Interviewer: What is the target, and where does the binder sit on it?

Designer: It is a nuclear transport factor 2 family protein from Streptomyces. The binder, an antibody Fv, is modelled against a site made mostly of helices and loops, with a little strand. Nothing here is measured: structures and outcomes alike are computed predictions.

Interviewer: The target sequence is: MAPAPQETVDLLNDYFGALEAKDFDRLRAFYADDVTLTFANHPTITGADHVLALMTDLAGKLERIEHRLLRVWQEGDGVVILEVRCVYHLNDGGVIEITACSVFAITDGKLADLRLYVDHAPVDAVLG

The starting design is: VH: QVQLQESGPGLVKPSQTLSLTCSFSGFSLSTSNMAVGWIRQPSGKGLEWLAHIRYDDTTYYNPSLKSRLTISKDTSKNQVSLKITSVTAADTAVYFCAHLDSLFGAFFYWGQGTLVTVSS VL: DIQMTQSTSSLSASVGDRVTITCRASQSIGVHLNWYQQKPGKAVKLLIYYASLLQSGVPSRFSGSGSGTDYTLTISSLQQEDFATYFCQQSLRRSSTFGQGTKLEIK

In silico complex, binder last:
Amino acid sequence: MAPAPQETVDLLNDYFGALEAKDFDRLRAFYADDVTLTFANHPTITGADHVLALMTDLAGKLERIEHRLLRVWQEGDGVVILEVRCVYHLNDGGVIEITACSVFAITDGKLADLRLYVDHAPVDAVLG
Amino acid sequence: QVQLQESGPGLVKPSQTLSLTCSFSGFSLSTSNMAVGWIRQPSGKGLEWLAHIRYDDTTYYNPSLKSRLTISKDTSKNQVSLKITSVTAADTAVYFCAHLDSLFGAFFYWGQGTLVTVSS
Amino acid sequence: DIQMTQSTSSLSASVGDRVTITCRASQSIGVHLNWYQQKPGKAVKLLIYYASLLQSGVPSRFSGSGSGTDYTLTISSLQQEDFATYFCQQSLRRSSTFGQGTKLEIK
């Protein structure tokens, strides 16, 4: 598994930047129309509008979220594995940090499949 | 494959406490981002959500009934229990437990239901 | 408190008909709308979640649509096994609420 090229790292930072800015029109543009997303053990959802709705709902519950790419690998033309430090700034001023591992499929410059392997329990406990 | 089954007393006298148990298989409430909820349906009526409990012990209750409800889980037995205090004839219903996906808020799999009648 | 209204309590239809069941929310709920099927003596079955996503094992003749406050469940060609009661449910709030139900009967 090779380290990802800078182009892939830049794409991921731009994607997370859109989410962090709550720029949901820009965020949507990263998704293939038929993108799939699997969050932890939840059922897989399909479609850019459904994935956006999920991300919009999560982001709306937080004061701010930050993503720090720790390590990024790329296998072949479109399988990307990333370790991400997620920093959740809660509306009451609390801060929770968790680390996630994600596997993205990139097709034609778009995110086609997002698999998010994360223990989200600390955040879920305070967001309800 | 996910399966849920309710058990309850069948008949309860007014003012008593109704106790219900949901036994489930095909998922673990200790290791998933899932929840188990209770829904009831009076004869010929609609569905009313009562409560749910998440894998992390977070509980949610229907605000109109909250003072009378207690939900709990026993993760080692794959069981979720609901208690309803001070029952009246209005609590006569079929009671369902269901597997709730807490992210989507949908009840993906339901038990067959158990009838509870409150009668003097 | 978000109220869910199914203005039609009962519909009559024949096998092969296209059937539409409606649901209205008292405020905007986006994609947070789910549909269920209930037959007497049977467990309740999830059909549609997130307004339009089909649950595993549900026939493709079922579809969901709508956003904002107005939602529909469509059965493109009604089958004998589809005669049942259908409920919508909002999942925007933790205090989940259901519509009153629409009973689909044989004409």

How do they meet?

Designer: Numbering runs sequentially along each chain, and residues without a VH or VL label belong to the target. In CDR-H3, VH L103, F104 and F108 cover target F39, H42, P43, I45 and L54, while VH D101 hydrogen-bonds to H42. CDR-L2 lies against I45 and H50. Each variant is built on the working design, meaning the best so far, and compared with it.

Interviewer: I'm tempted to drop VH R54H from the panel. Would that mean missing a better binder?

Designer: No, it is predicted to bind about the same, so the working design stays. This CDR-H2 arginine only grazes D124 and A125, and histidine makes no lasting contact, so there seems little to lose. Nearby, VH N33 gains packing against N41 and a hydrogen bond to its backbone, without evident benefit.

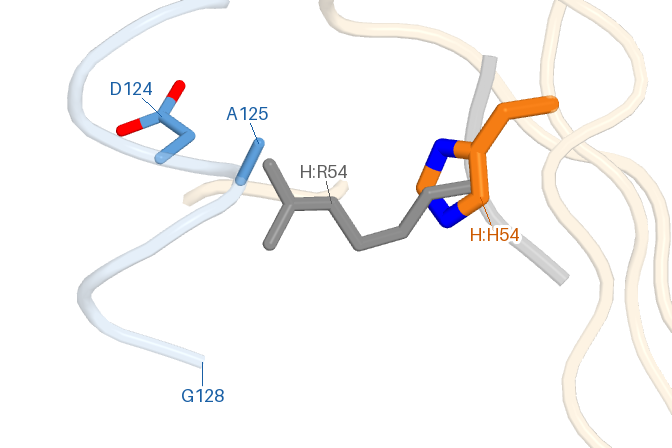
VH R54H near target D124, A125 and G128, with the old side chain gray, the new one orange and target residues blue. Throughout, dashed lines are the polar contacts of just the one model drawn; the text goes by what most predictions agree on, which may be fewer bonds.

Interviewer: True or false: VH L103Q changes binding very little.

Designer: False; predicted binding deteriorates sharply. The leucine rests against F39, H42 and L54, whereas the glutamine variant cannot be placed reliably on the target. A polar amide probably suits that largely hydrophobic patch poorly.

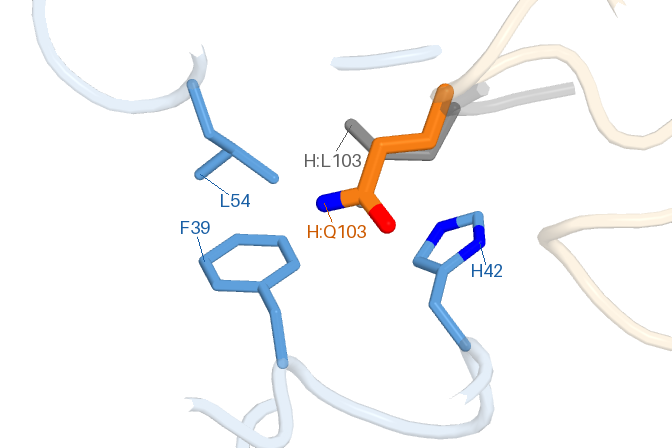
VH L103Q beside target F39, H42 and L54.

Interviewer: Summarise the binding consequence of VH F104M.

Designer: Greatly reduced binding, by prediction. Phenylalanine covers P43 and I45, and with methionine no dependable arrangement of the complex emerges. Both are hydrophobic, so I infer that the ring's broad, rigid shape matters.

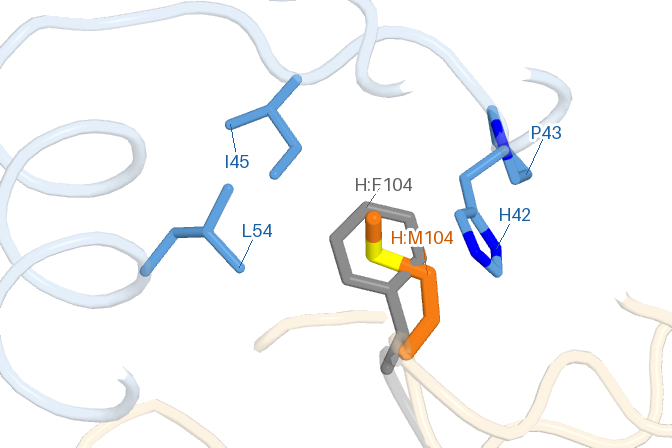
VH F104M with target H42, P43, I45 and L54.

Interviewer: Characterise the binding outcome of VL L53I.

Designer: Much improved predicted binding, and this becomes the working design. In CDR-L2, both leucine and isoleucine lie against I45 and H50. Elsewhere, VH N33 gains a hydrogen bond to H42, and VL R94 settles against G128. Isoleucine branches closer to the backbone and may seat the Fv better, though its unchanged partners don't explain so large a gain.

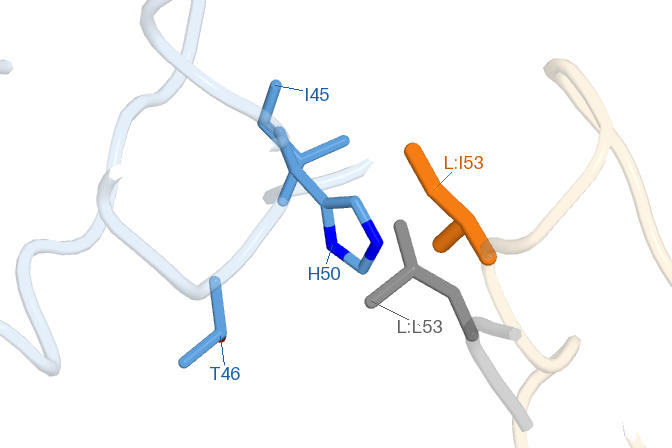
VL L53I beside target I45, T46 and H50.

Interviewer: Would I miss a better binder by dropping VH L103T?

Designer: No, drop it; computed binding declines steeply. Leucine's fit against F39, H42 and L54 gives way to a complex with no trustworthy placement. Threonine is shorter and, like glutamine, polar, which suggests this spot needs a sizeable nonpolar side chain.

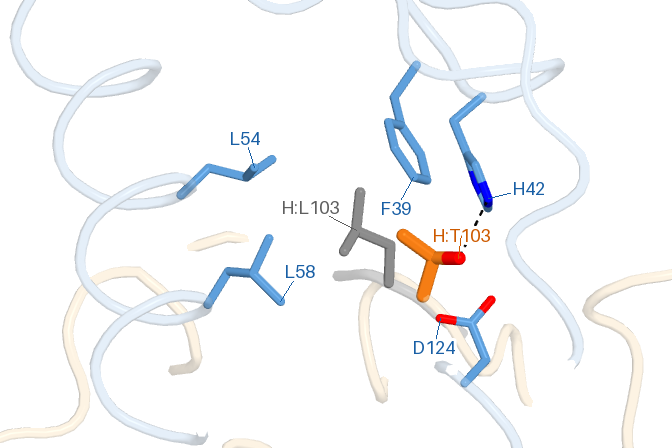
VH L103T with target F39, H42, L54, L58 and D124.

Interviewer: True or false: against the working design, VH R54L makes little difference.

Designer: False; modelled binding deteriorates badly. Arginine only brushes D124, A125 and G128, and leucine has no stable contact. Histidine has none either and is tolerated, so the contacts don't explain this. Perhaps the position prefers a polar residue.

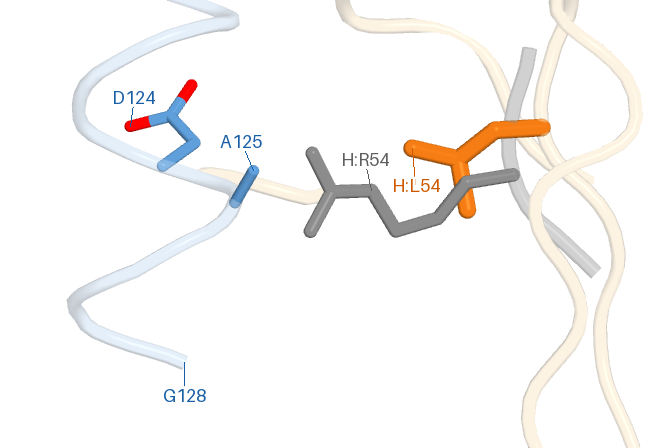
VH R54L near target D124, A125 and G128.

Interviewer: Sum up what VL I53V does to binding.

Designer: Predicted binding is greatly reduced. Isoleucine reaches both I45 and H50, but valine, a carbon shorter, keeps only H50. Framework residue VL Y49 also loses its contact with I45, and VL Y50 its hydrogen bond to target D57. Valine shares isoleucine's branching and leucine shares its size, so the position seems to reward having both.

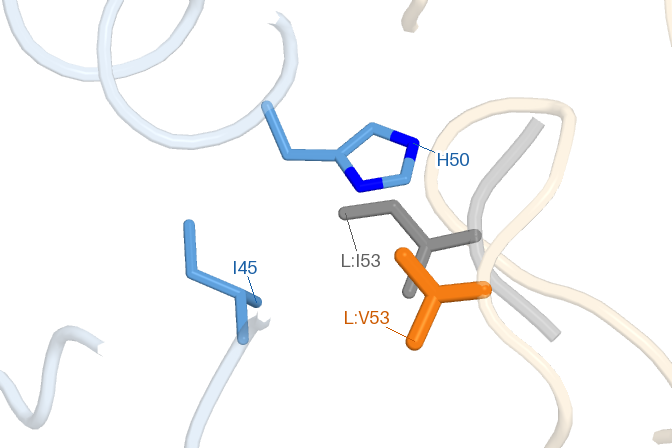
VL I53V beside target I45 and H50.

Interviewer: How would you characterise VH F104V/VL R94L?

Designer: Severely impaired binding is predicted. Beforehand, VH F104 covers P43 and I45, and VL R94, in CDR-L3, touches G128. Afterwards, the placement is too uncertain to read. Losing the ring is a plausible cause, given the methionine variant, but these swaps come together and neither can take the blame alone.

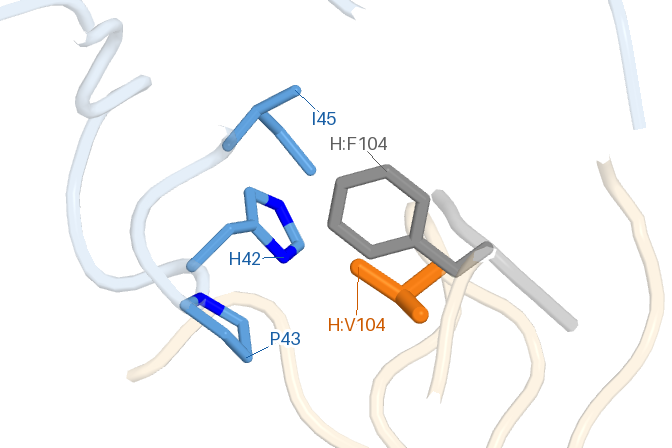
VH F104V with target H42, P43 and I45.

Interviewer: Suppose I leave out VH N33G. Do I miss a better binder?

Designer: Yes, keep it; it is predicted to bind better and joins the working design. This CDR-H1 asparagine rests on H42 and hydrogen-bonds to it, while glycine hardly reaches it. However, VH T31 now packs against N41, and VH S32 gains a backbone hydrogen bond to that residue. Glycine's small size and flexibility may let the loop settle closer, outweighing the lost bond.

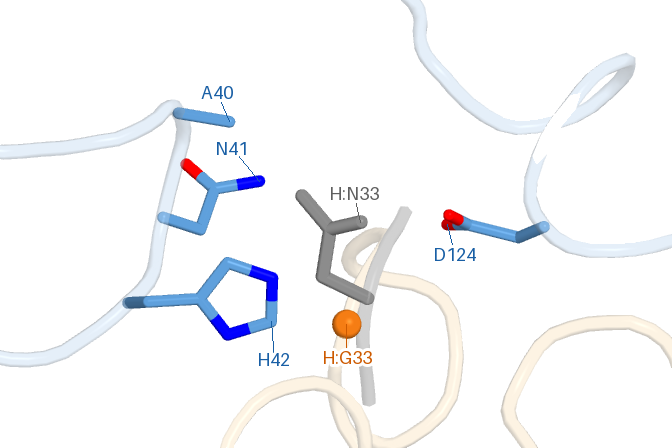
VH N33G with target A40, N41, H42 and D124.

Interviewer: True or false: VH G105R/VL S95P leaves binding much as it is.

Designer: False; computed binding improves, and both swaps carry forward. Neither original residue has a stable target contact, nor does the new proline in CDR-L3. The arginine, in CDR-H3, lands near K61, an ordinarily unfavorable pairing of positive charges. The gains appear elsewhere: VH R54 hydrogen-bonds to the backbone of D124, VH Y55 also bonds to D124, and VH F104 reaches H42. The pair may reshape or stiffen the loops, but this variant cannot divide the credit.

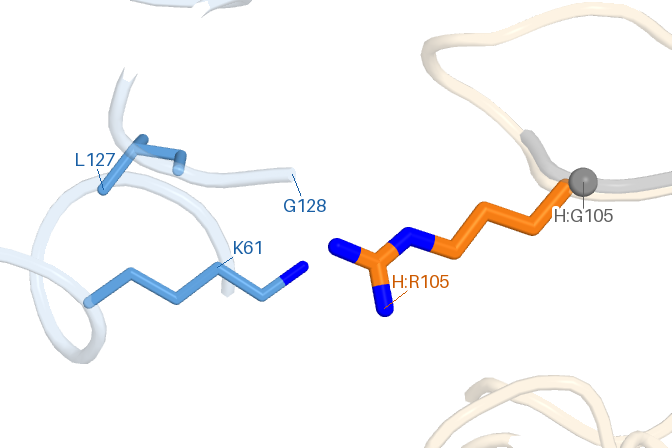
VH G105R near target K61, L127 and G128.

Interviewer: Summarise the consequence of VH R54H on this working design.

Designer: Essentially unaltered binding in the prediction, so arginine stays. Histidine gives up the packing and backbone hydrogen bond that arginine now has with D124, and VL S52 loses its bond to H50. Those interactions apparently contribute little overall.

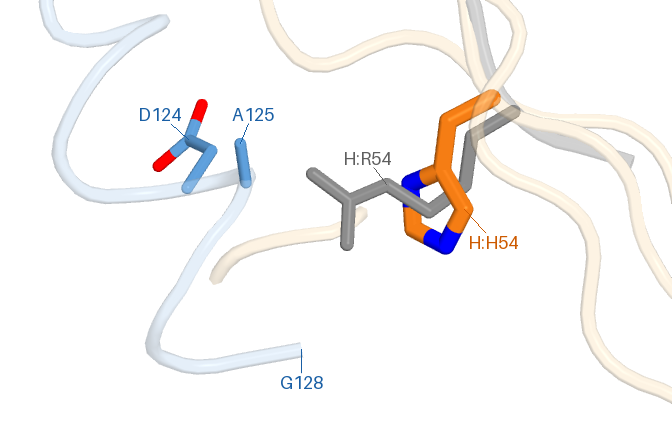
VH R54H beside target D124, A125 and G128.

Interviewer: Characterise the outcome of VH D57G/VL S52A.

Designer: Predicted binding is about unchanged, and neither swap is kept. VH position 57, in CDR-H2, makes no persistent target contact as aspartate or glycine. In CDR-L2, VL S52 hydrogen-bonds to H50, which alanine merely skims. That bond looks dispensable, perhaps because water can replace it.

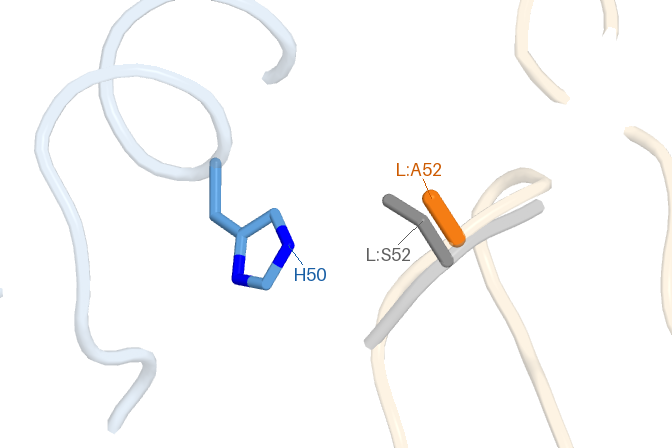
VL S52A next to target H50.

Interviewer: I'm inclined to drop VL S52V. Would that cost me a better binder?

Designer: No, it is expected to bind about the same, so serine remains. Valine also lacks the hydroxyl that bonds to H50, and makes only glancing contact. That supports reading this position as tolerant.

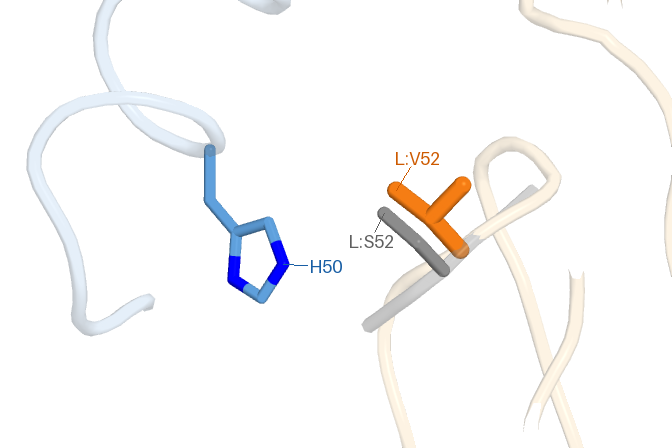
VL S52V next to target H50.

Interviewer: True or false: VL H32Y changes binding very little.

Designer: True, as modelled, and histidine stays. In CDR-L1, either residue lies against target D57 and hydrogen-bonds to it and K61, so one polar ring seems able to replace another. VL V31 and VL Y50 lose their packing against target D57, and VL R94 its bond to the G128 backbone, at no clear net cost.

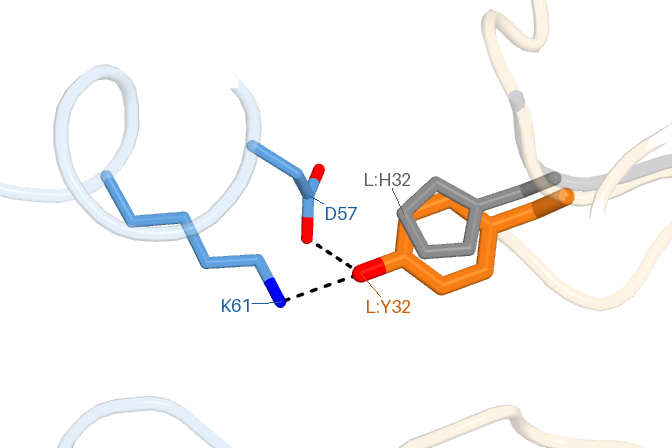
VL H32Y with target D57 and K61.

Interviewer: Summarise the effect of VH R105L on binding.

Designer: Reduced predicted binding, so arginine is retained. Leucine removes the like charge near K61 but finds no stable contact, while VH F104 loses H42 and VL H32 loses its bond to K61. With VL P95 present in both, arginine itself is favored over leucine. It may help position its neighbors, which charge alone would not suggest.

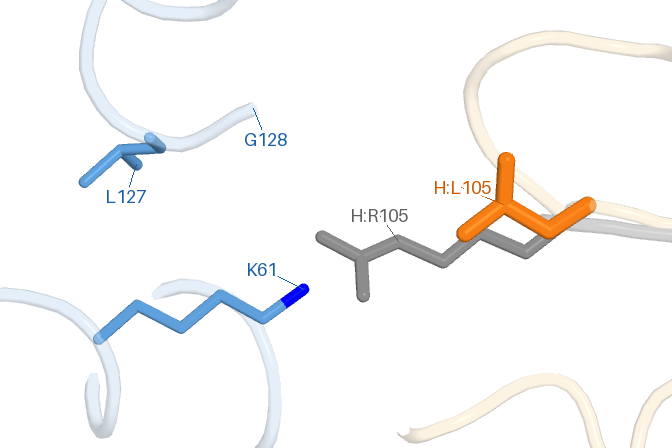
VH R105L near target K61, L127 and G128.

Interviewer: Characterise the binding outcome of VH F108W.

Designer: Heavily impaired binding, by prediction. Either ring at this CDR-H3 position rests against P43, but with tryptophan, VH F104 loses H42 and VL S52 loses its bond to H50. Since that bond seems dispensable, I suspect the extra bulk disturbs the loop's fit, though the contacts only partly explain the fall.

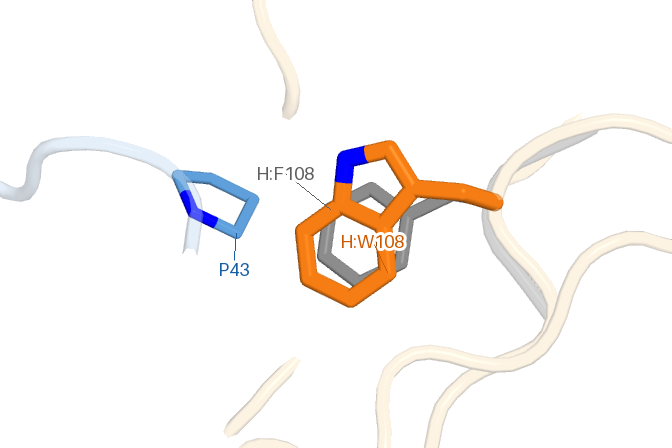
VH F108W beside target P43.

Interviewer: Which design comes out best overall?

Designer: The one carrying VH N33G/G105R and VL L53I/S95P. It is predicted to bind far better than the start, with a confidently modelled interface.

Its sequence is: VH: QVQLQESGPGLVKPSQTLSLTCSFSGFSLSTSGMAVGWIRQPSGKGLEWLAHIRYDDTTYYNPSLKSRLTISKDTSKNQVSLKITSVTAADTAVYFCAHLDSLFRAFFYWGQGTLVTVSS VL: DIQMTQSTSSLSASVGDRVTITCRASQSIGVHLNWYQQKPGKAVKLLIYYASILQSGVPSRFSGSGSGTDYTLTISSLQQEDFATYFCQQSLRRPSTFGQGTKLEIK

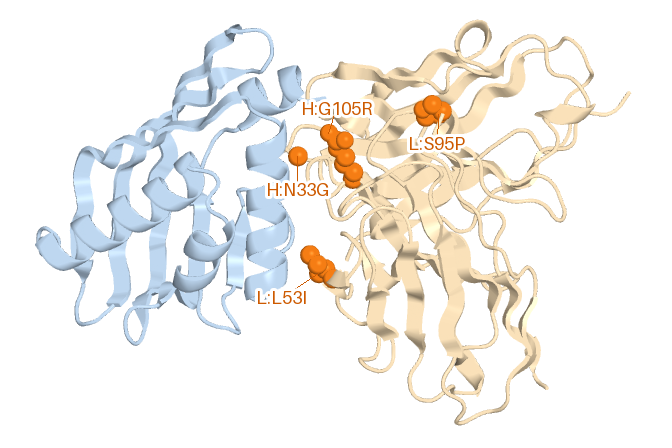
The whole final complex, with the target pale blue, the binder pale orange and side chains that differ from the start as orange spheres.

Interviewer: What does this target want from a binder?

Designer: The predictions favor closely fitted hydrophobic side chains at the core: leucine at VH 103 against F39, H42 and L54, phenylalanines at VH 104 and 108 around P43, and isoleucine at VL 53 spanning I45 and H50. Around them, they favor glycine at VH 33, whose neighbors engage N41, and arginine at VH 105 together with proline at VL 95. Histidine or tyrosine serves at VL 32, facing target D57 and K61, and arginine or histidine at VH 54, while VL 52 tolerates losing its hydrogen bond. VH D101 bonds to H42, but no variant tests its importance.

They argue against polar residues at VH 103, giving up the ring at VH 104, enlarging it at VH 108, shortening VL 53, and leucine at VH 54 or 105. In these predictions, size and shape at the core appear to matter more than keeping every hydrogen bond around it.